Student: The target is a bacterial GIY-YIG domain-containing protein: MHKQPAVYILASKRNGTLYVGVTSDLPKRVWEHKNNLVEGFTKRYRIHILVWYELHNNMESAILREKRIKGWKRSWKLRLIESINRDWQDLYHSIVWLDSGFRPLASA

The starting minibinder is: MKLSKEQRKLLKAILVAVKALERNENISDALMRRFIEKVVFASKEIGALTPEIEKYARELAKKGLSDEEKKRILRKLISAIEKILAQ

Folding the sequences together gives this model.
Amino acid sequence: MHKQPAVYILASKRNGTLYVGVTSDLPKRVWEHKNNLVEGFTKRYRIHILVWYELHNNMESAILREKRIKGWKRSWKLRLIESINRDWQDLYHSIVWLDSGFRPLASA
Amino acid sequence: MKLSKEQRKLLKAILVAVKALERNENISDALMRRFIEKVVFASKEIGALTPEIEKYARELAKKGLSDEEKKRILRKLISAIEKILAQ
């Protein structure tokens, strides 16, 4: 069983409320947020769109990165998101797809 | 190459993933291999796997690349994906 440490940012909408987190199972963790299974801030404010993430070799480096990003000014977090995801696309379905390796595309 | 709107959305998400990895420091060979295998598979499923992407994926799968070599090849992979999205 492969664990994949990652840091991630959820948003309520484009340029909306942000939440920074860390996990060893990004698809499962974001699914939990989207289904209101995580108590706290994201549930209260409906912060469910995955707008950015970063894969790490180990949890120690991911935790350090998460702590640094949490302390950044909002404008720095926005630049980080837009450096790789200018359109604020919800990345959830793509990471589930990449993790599964076999999920078919939706019919057009 | 003509991709559907949904296929283009998925390819943009793949591009985000490659860009995100390129920004990391000291990417392990194991992380790189798992990542690039998923990118190749996903690209094939949406009809966007080109010889250029296959070439860079094979290069990234080699063991013992320096961090600078990995980043250089990742930037080439990013450019290859961006070319498809520009069509």
């Amino acid at each position: 069983m492969h664990k994949q440490p990652a840091v991630y940012i959820l948003a309520s909408k484009r340029n909306g409320t942000l939440y920074v987190g860390v996990t060893s199972d990004l698809p499962k963790r974001v699914w939990e947020h989207k289904n209101n299974l995580v108590e706290g801030f994201t549930k209260r404010y409906r912060i469910h769109i995955l707008v950015w993430y970063e894969l790490h070799n180990n949890m120690e480096s991911a935790i350090l990165r998460e702590k640094r990003i949490k302390g950044w000014k909002r404008s720095w977090k926005l630049r980080l998101i837009e450096s790789i995801n200018r359109d604020w696309q919800d990345l959830y379905h793509s990471i589930v797809w990449l993790d599964s390796g076999f999920r078919p595309l939706a019919s057009a | 190459m003509k991709l559907s709107k949904e296929q283009r959305k998925l390819l943009k998400a793949i591009l985000v993933a490659v860009k995100a990895l390129e920004r990391n420091e000291n990417i392990s060979d194991a992380l790189m291999r798992r990542f690039i295998e998923k990118v190749v598979f996903a690209s094939k499923e949406i009809g966007a796997l080109t010889p250029e992407i296959e070439k860079y994926a094979r290069e990234l799968a080699k063991k013992g690349l320096s961090d600078e070599e990995k980043k250089r090849i990742l930037r080439k992979l990013i450019s290859a994906i961006e070319k498809i999205l520009a069509q």

Tutor: Every structure and every effect on binding here comes from computational prediction, and none is measured.

Student: What does the binder substitution L31N do? Leu31, in helix 2, rests against the target's Leu55.

Tutor: It is predicted to diminish binding sharply. The mutant has no reliable placement on the target, so its contacts are unknown. Asparagine probably cannot replace leucine's nonpolar surface. The starting design remains the template, the best design so far, on which each mutant is built.

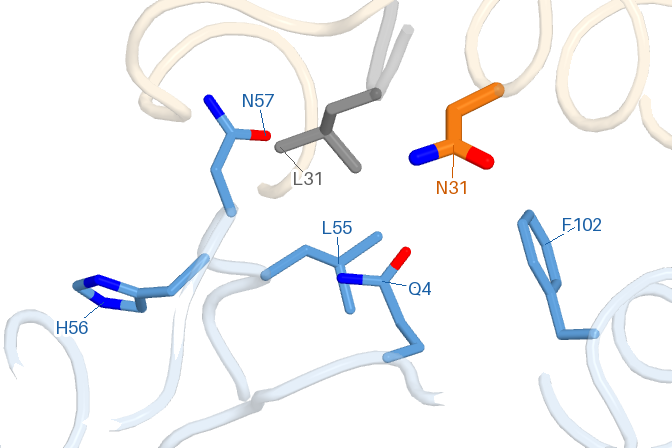
L31N near target Leu55 and Asn57, with the old side chain gray, the new one orange and target residues blue. Each close-up shows one of several predicted models, with close polar atoms joined by dashes; the text counts only contacts that most of the models share.

Student: And I46F? The binder's Ile46, further along helix 2, lies against target Trp97.

Tutor: Predicted binding is reduced, and again no trustworthy complex emerges. A rigid ring may fit poorly where a branched aliphatic chain sits, so Ile46 stays.

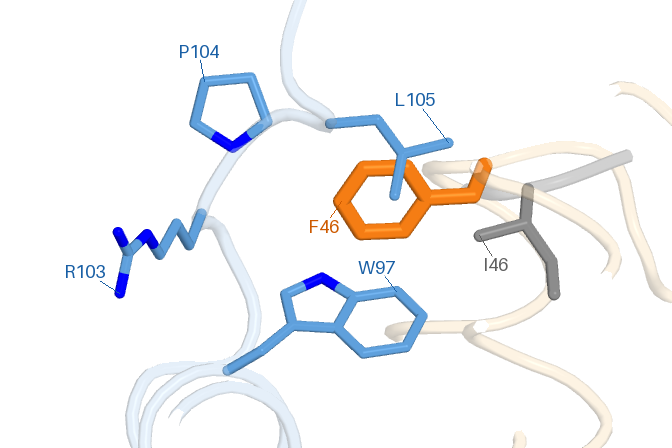
I46F laid onto the template's pose, with target Trp97, Arg103, Pro104 and Leu105.

Student: Binder Ala42 touches that same tryptophan. What happens with A42G?

Tutor: There is a predicted loss, with the binding arrangement left uncertain. Glycine removes the contacting methyl group and tends to loosen helices, and either could be responsible. Alanine is kept.

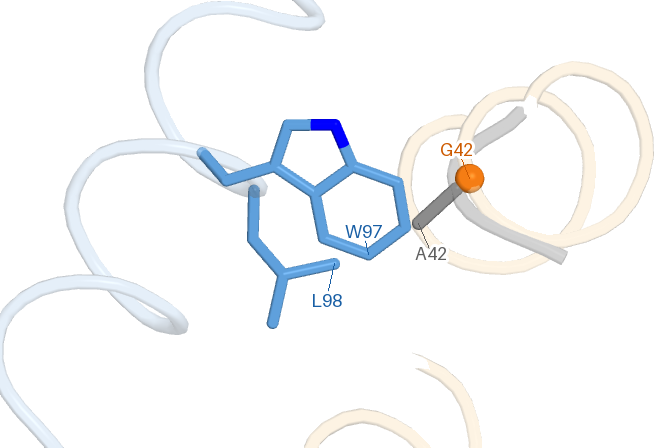
A42G beside target Trp97 and Leu98.

Student: In helix 1, K9S replaces a lysine that only grazes target Gln89.

Tutor: Predicted binding is unchanged. Serine brushes the same residue, suggesting that little depends on this contact. The template keeps Lys9.

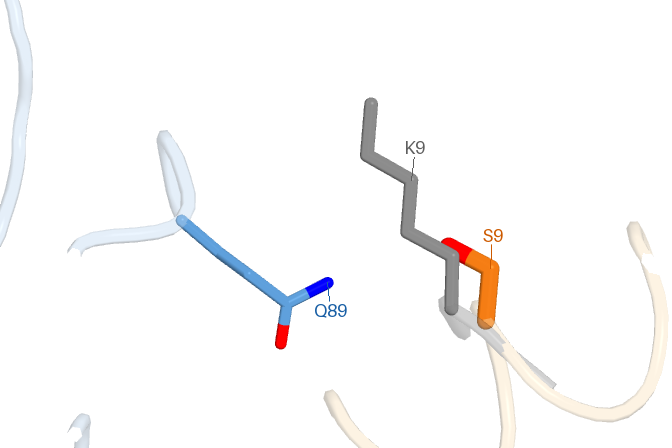
K9S with target Gln89.

Student: What about Q7T? The binder's Gln7, also in helix 1, has no consistent partner on the target.

Tutor: The prediction hardly moves. Threonine finds no lasting partner either, which likely explains the indifference, and it is not adopted.

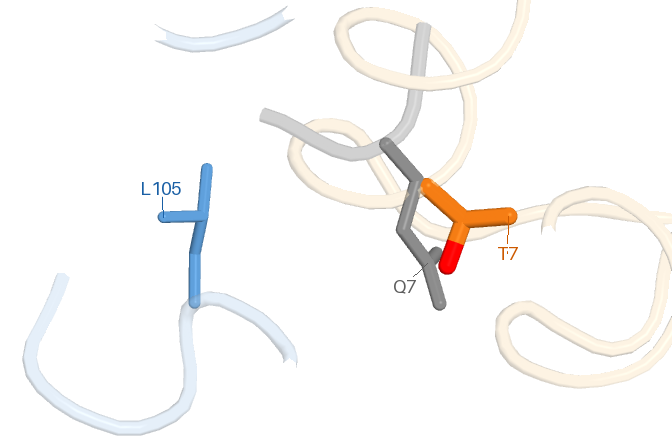
Q7T with target Leu105.

Student: L10K puts a charge in helix 1, where leucine meets target Trp97.

Tutor: That is predicted to boost binding, and this mutant becomes the template. Lys10 still lies against the tryptophan, while binder Ala13 gains contact with target Ser94, and binder Leu31 with target Asn57. Lysine's hydrocarbon stretch can cover a ring while its charged tip stays hydrated or attracts the aromatic face, which may account for the gain.

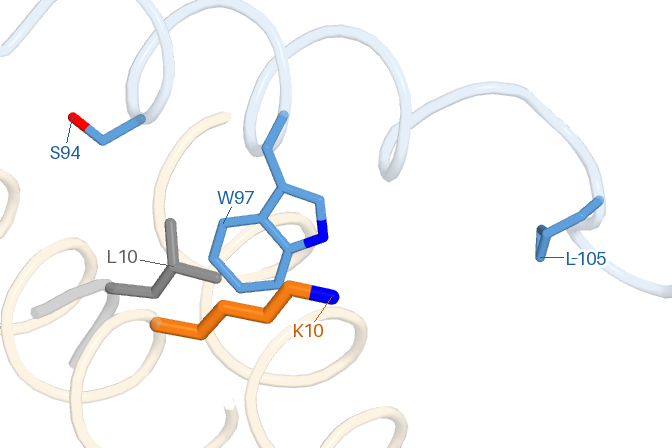
L10K with target Ser94, Trp97 and Leu105.

Student: Binder Leu31 now touches the target's Leu55, His56 and Asn57. How does L31Y fare?

Tutor: The predicted loss is large, and the mutant cannot be placed with confidence. Tyrosine may be too bulky, just as asparagine may be too polar. The site seems to need leucine's size as well as its greasiness, and Leu31 stays.

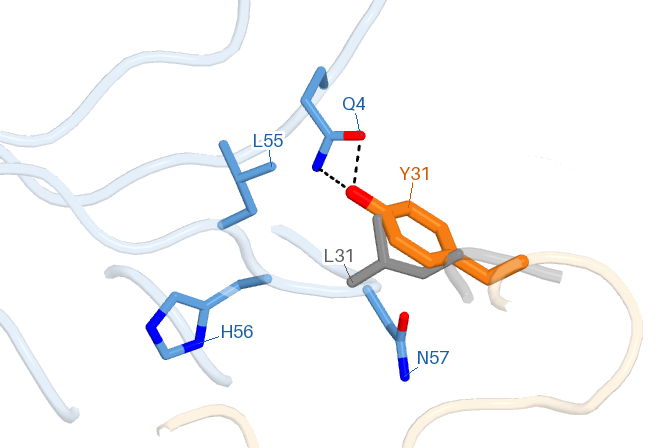
L31Y among target Gln4, Leu55, His56 and Asn57.

Student: One helical turn away, F35Q replaces a phenylalanine that makes only glancing contact with target Leu55.

Tutor: Predicted binding is improved, so Gln35 joins Lys10 in the template. It settles against target Leu55, although binder Ala13 and Ala20 lose their close contacts with target Ser94 and Tyr53, respectively. Perhaps a slim, flexible chain reaches the leucine more easily than a ring does.

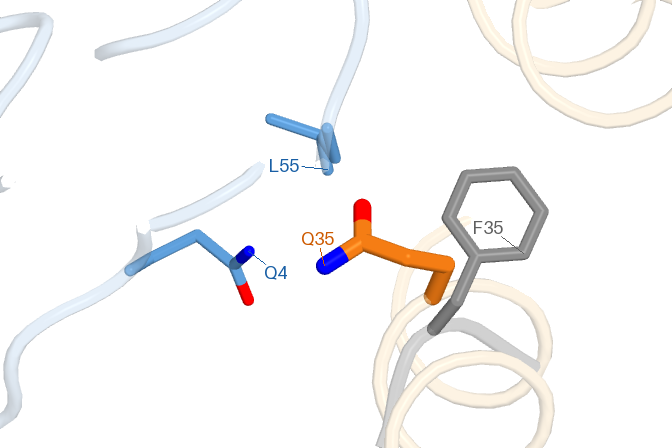
F35Q with target Gln4 and Leu55.

Student: And A20L? That helix 1 alanine now scarcely reaches target Tyr53 and Ile84.

Tutor: Predicted binding stays about level. Leucine engages both, along with target Trp52, so the contacts don't explain the outcome. Ala20 remains.

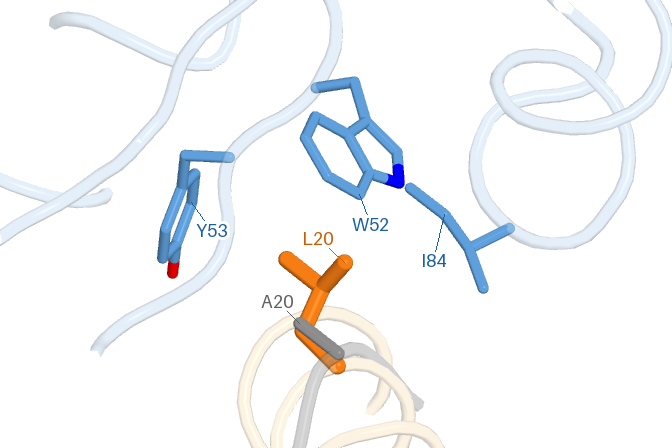
A20L with target Trp52, Tyr53 and Ile84.

Student: E37Q neutralizes a helix 2 glutamate lying against target Phe102.

Tutor: No real change in binding is predicted. Glutamine has a similar shape and keeps the contact, so the charge appears unimportant. The template retains Glu37.

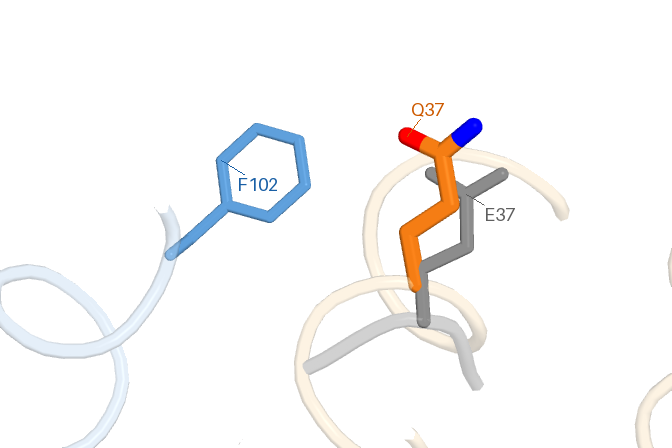
E37Q beside target Phe102.

Student: What does I46Y do, in place of the isoleucine against target Trp97?

Tutor: It is predicted to diminish binding, so isoleucine is retained. Tyrosine both touches the tryptophan and hydrogen-bonds to it, so the contacts alone don't account for the loss. Since phenylalanine also fares worse, aromatic shape may suit this position poorly.

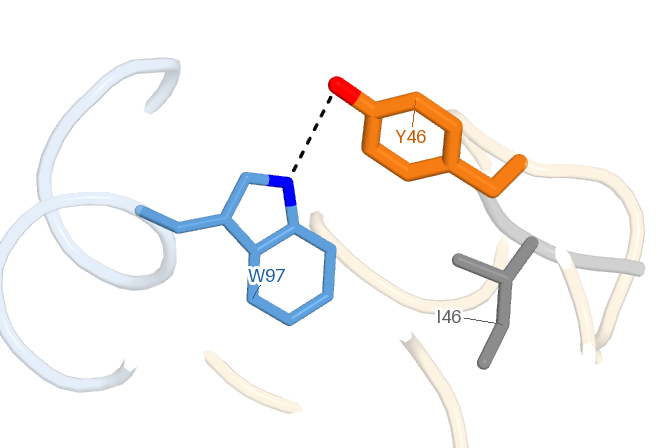
I46Y beside target Trp97.

Student: V16I lengthens a helix 1 valine that sits against target Ile84 and Leu91.

Tutor: This brings a predicted gain, and Ile16 enters the template. Its partners are the same, but the extra carbon plausibly fills the space beside these nonpolar residues more snugly.

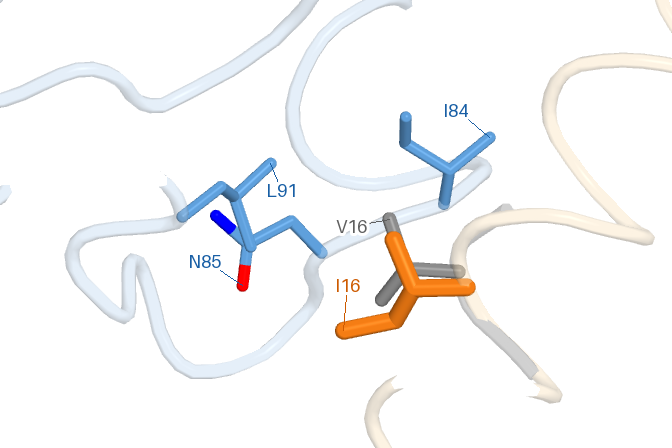
V16I with target Ile84, Asn85 and Leu91.

Student: Binder Lys10 lies along target Trp97. What comes of K10Y?

Tutor: Predicted binding is reduced, and Lys10 stays. Tyrosine still contacts the tryptophan. Because lysine outperforms both leucine and tyrosine, its charge or flexibility may matter more than nonpolar bulk.

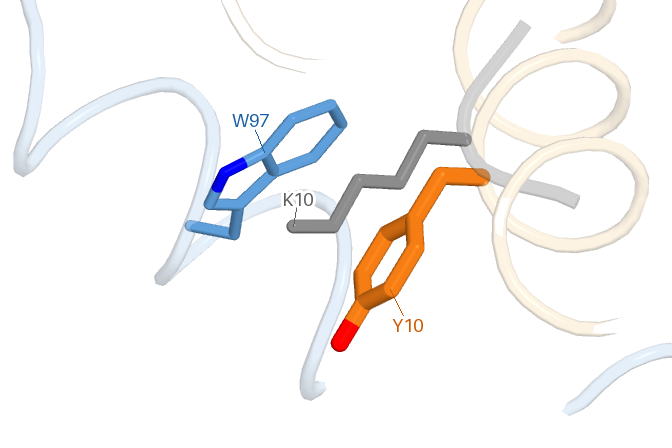
K10Y beside target Trp97.

Student: And E37Y? In the current template, Glu37 makes no persistent contact with the target.

Tutor: The result is a predicted loss, so glutamate remains. Tyrosine does reach target Phe102, which leaves the cause unclear. With glutamine tolerated, the ring's bulk is a likelier culprit than the missing charge.

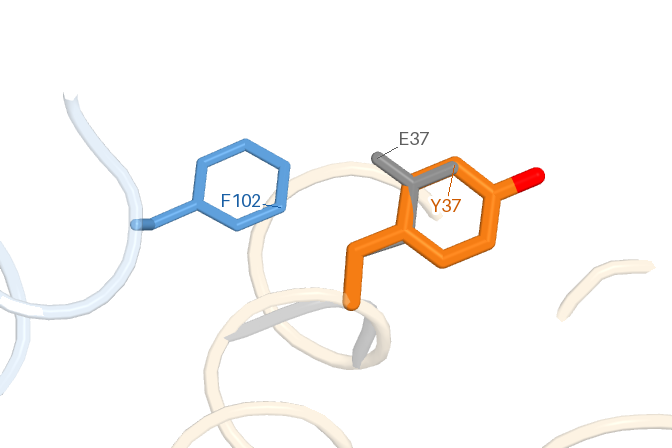
E37Y beside target Phe102.

Student: N24A falls in the loop after helix 1. The asparagine touches target Glu54 and hydrogen-bonds to the backbone of target Leu55.

Tutor: Predicted binding is improved, and Ala24 is carried forward. Alanine only skims those residues and lacks the hydrogen bond, while binder Leu31 gains contact with target Gln4. The bond may not repay the cost of stripping water from asparagine, or the smaller residue may let its neighbours settle better.

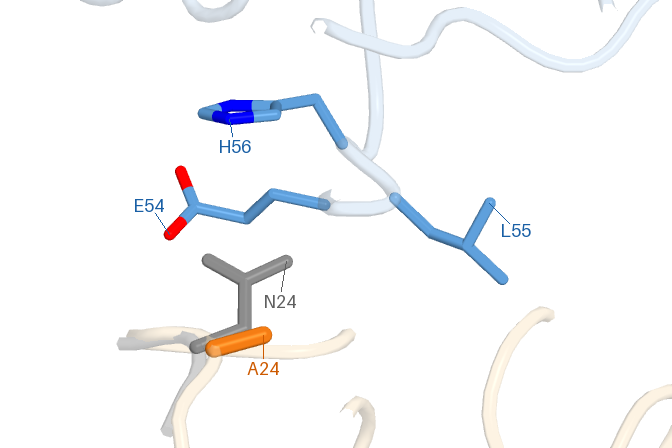
N24A with target Glu54, Leu55 and His56.

Student: What about K19M, where a helix 1 lysine leans on target Ile84?

Tutor: Predicted binding is essentially the same. Methionine keeps that contact, suggesting that a long hydrocarbon stretch suffices, charged or not. The template keeps Lys19.

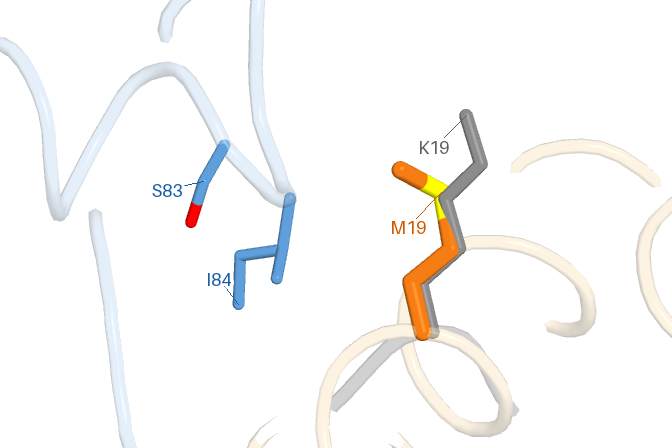
K19M with target Ser83 and Ile84.

Student: Which design is best overall?

Tutor: The one carrying L10K, V16I, N24A and F35Q. It has a confidently modelled interface and is predicted to bind far better than the start: MKLSKEQRKKLKAILIAVKALERAENISDALMRRQIEKVVFASKEIGALTPEIEKYARELAKKGLSDEEKKRILRKLISAIEKILAQ

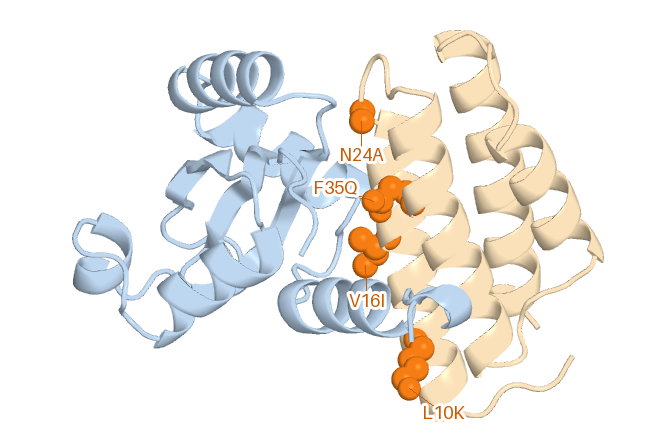
The whole final complex, with the target pale blue, the binder pale orange and side chains that differ from the start as orange spheres.

Student: So what does this target want from a binder?

Tutor: The predictions favor surrounding target Trp97 with binder Lys10, Ile14, Ala42 and Ile46: a flexible, charged chain at 10, a methyl group at 42 and a branched aliphatic chain at 46. Against target Ile84 and Leu91, they prefer isoleucine to valine at binder position 16, while position 19 accepts lysine or methionine.

Around target Leu55, they favor leucine at binder position 31, the most sensitive site tested, with glutamine at 35 and a small alanine at 24. The model also shows hydrogen bonds from binder Asn26 and Ser28 to target Asn57 and from binder Arg34 to target Gln4, plus a salt bridge between binder Lys38 and target Asp99, though no mutant tests these.

In the binder, the predictions argue against asparagine or tyrosine at 31, glycine at 42, and the aromatic residues tried at 10, 35, 37 and 46. Fit appears to count for more than bulk, and an added contact or hydrogen bond does not by itself improve predicted binding.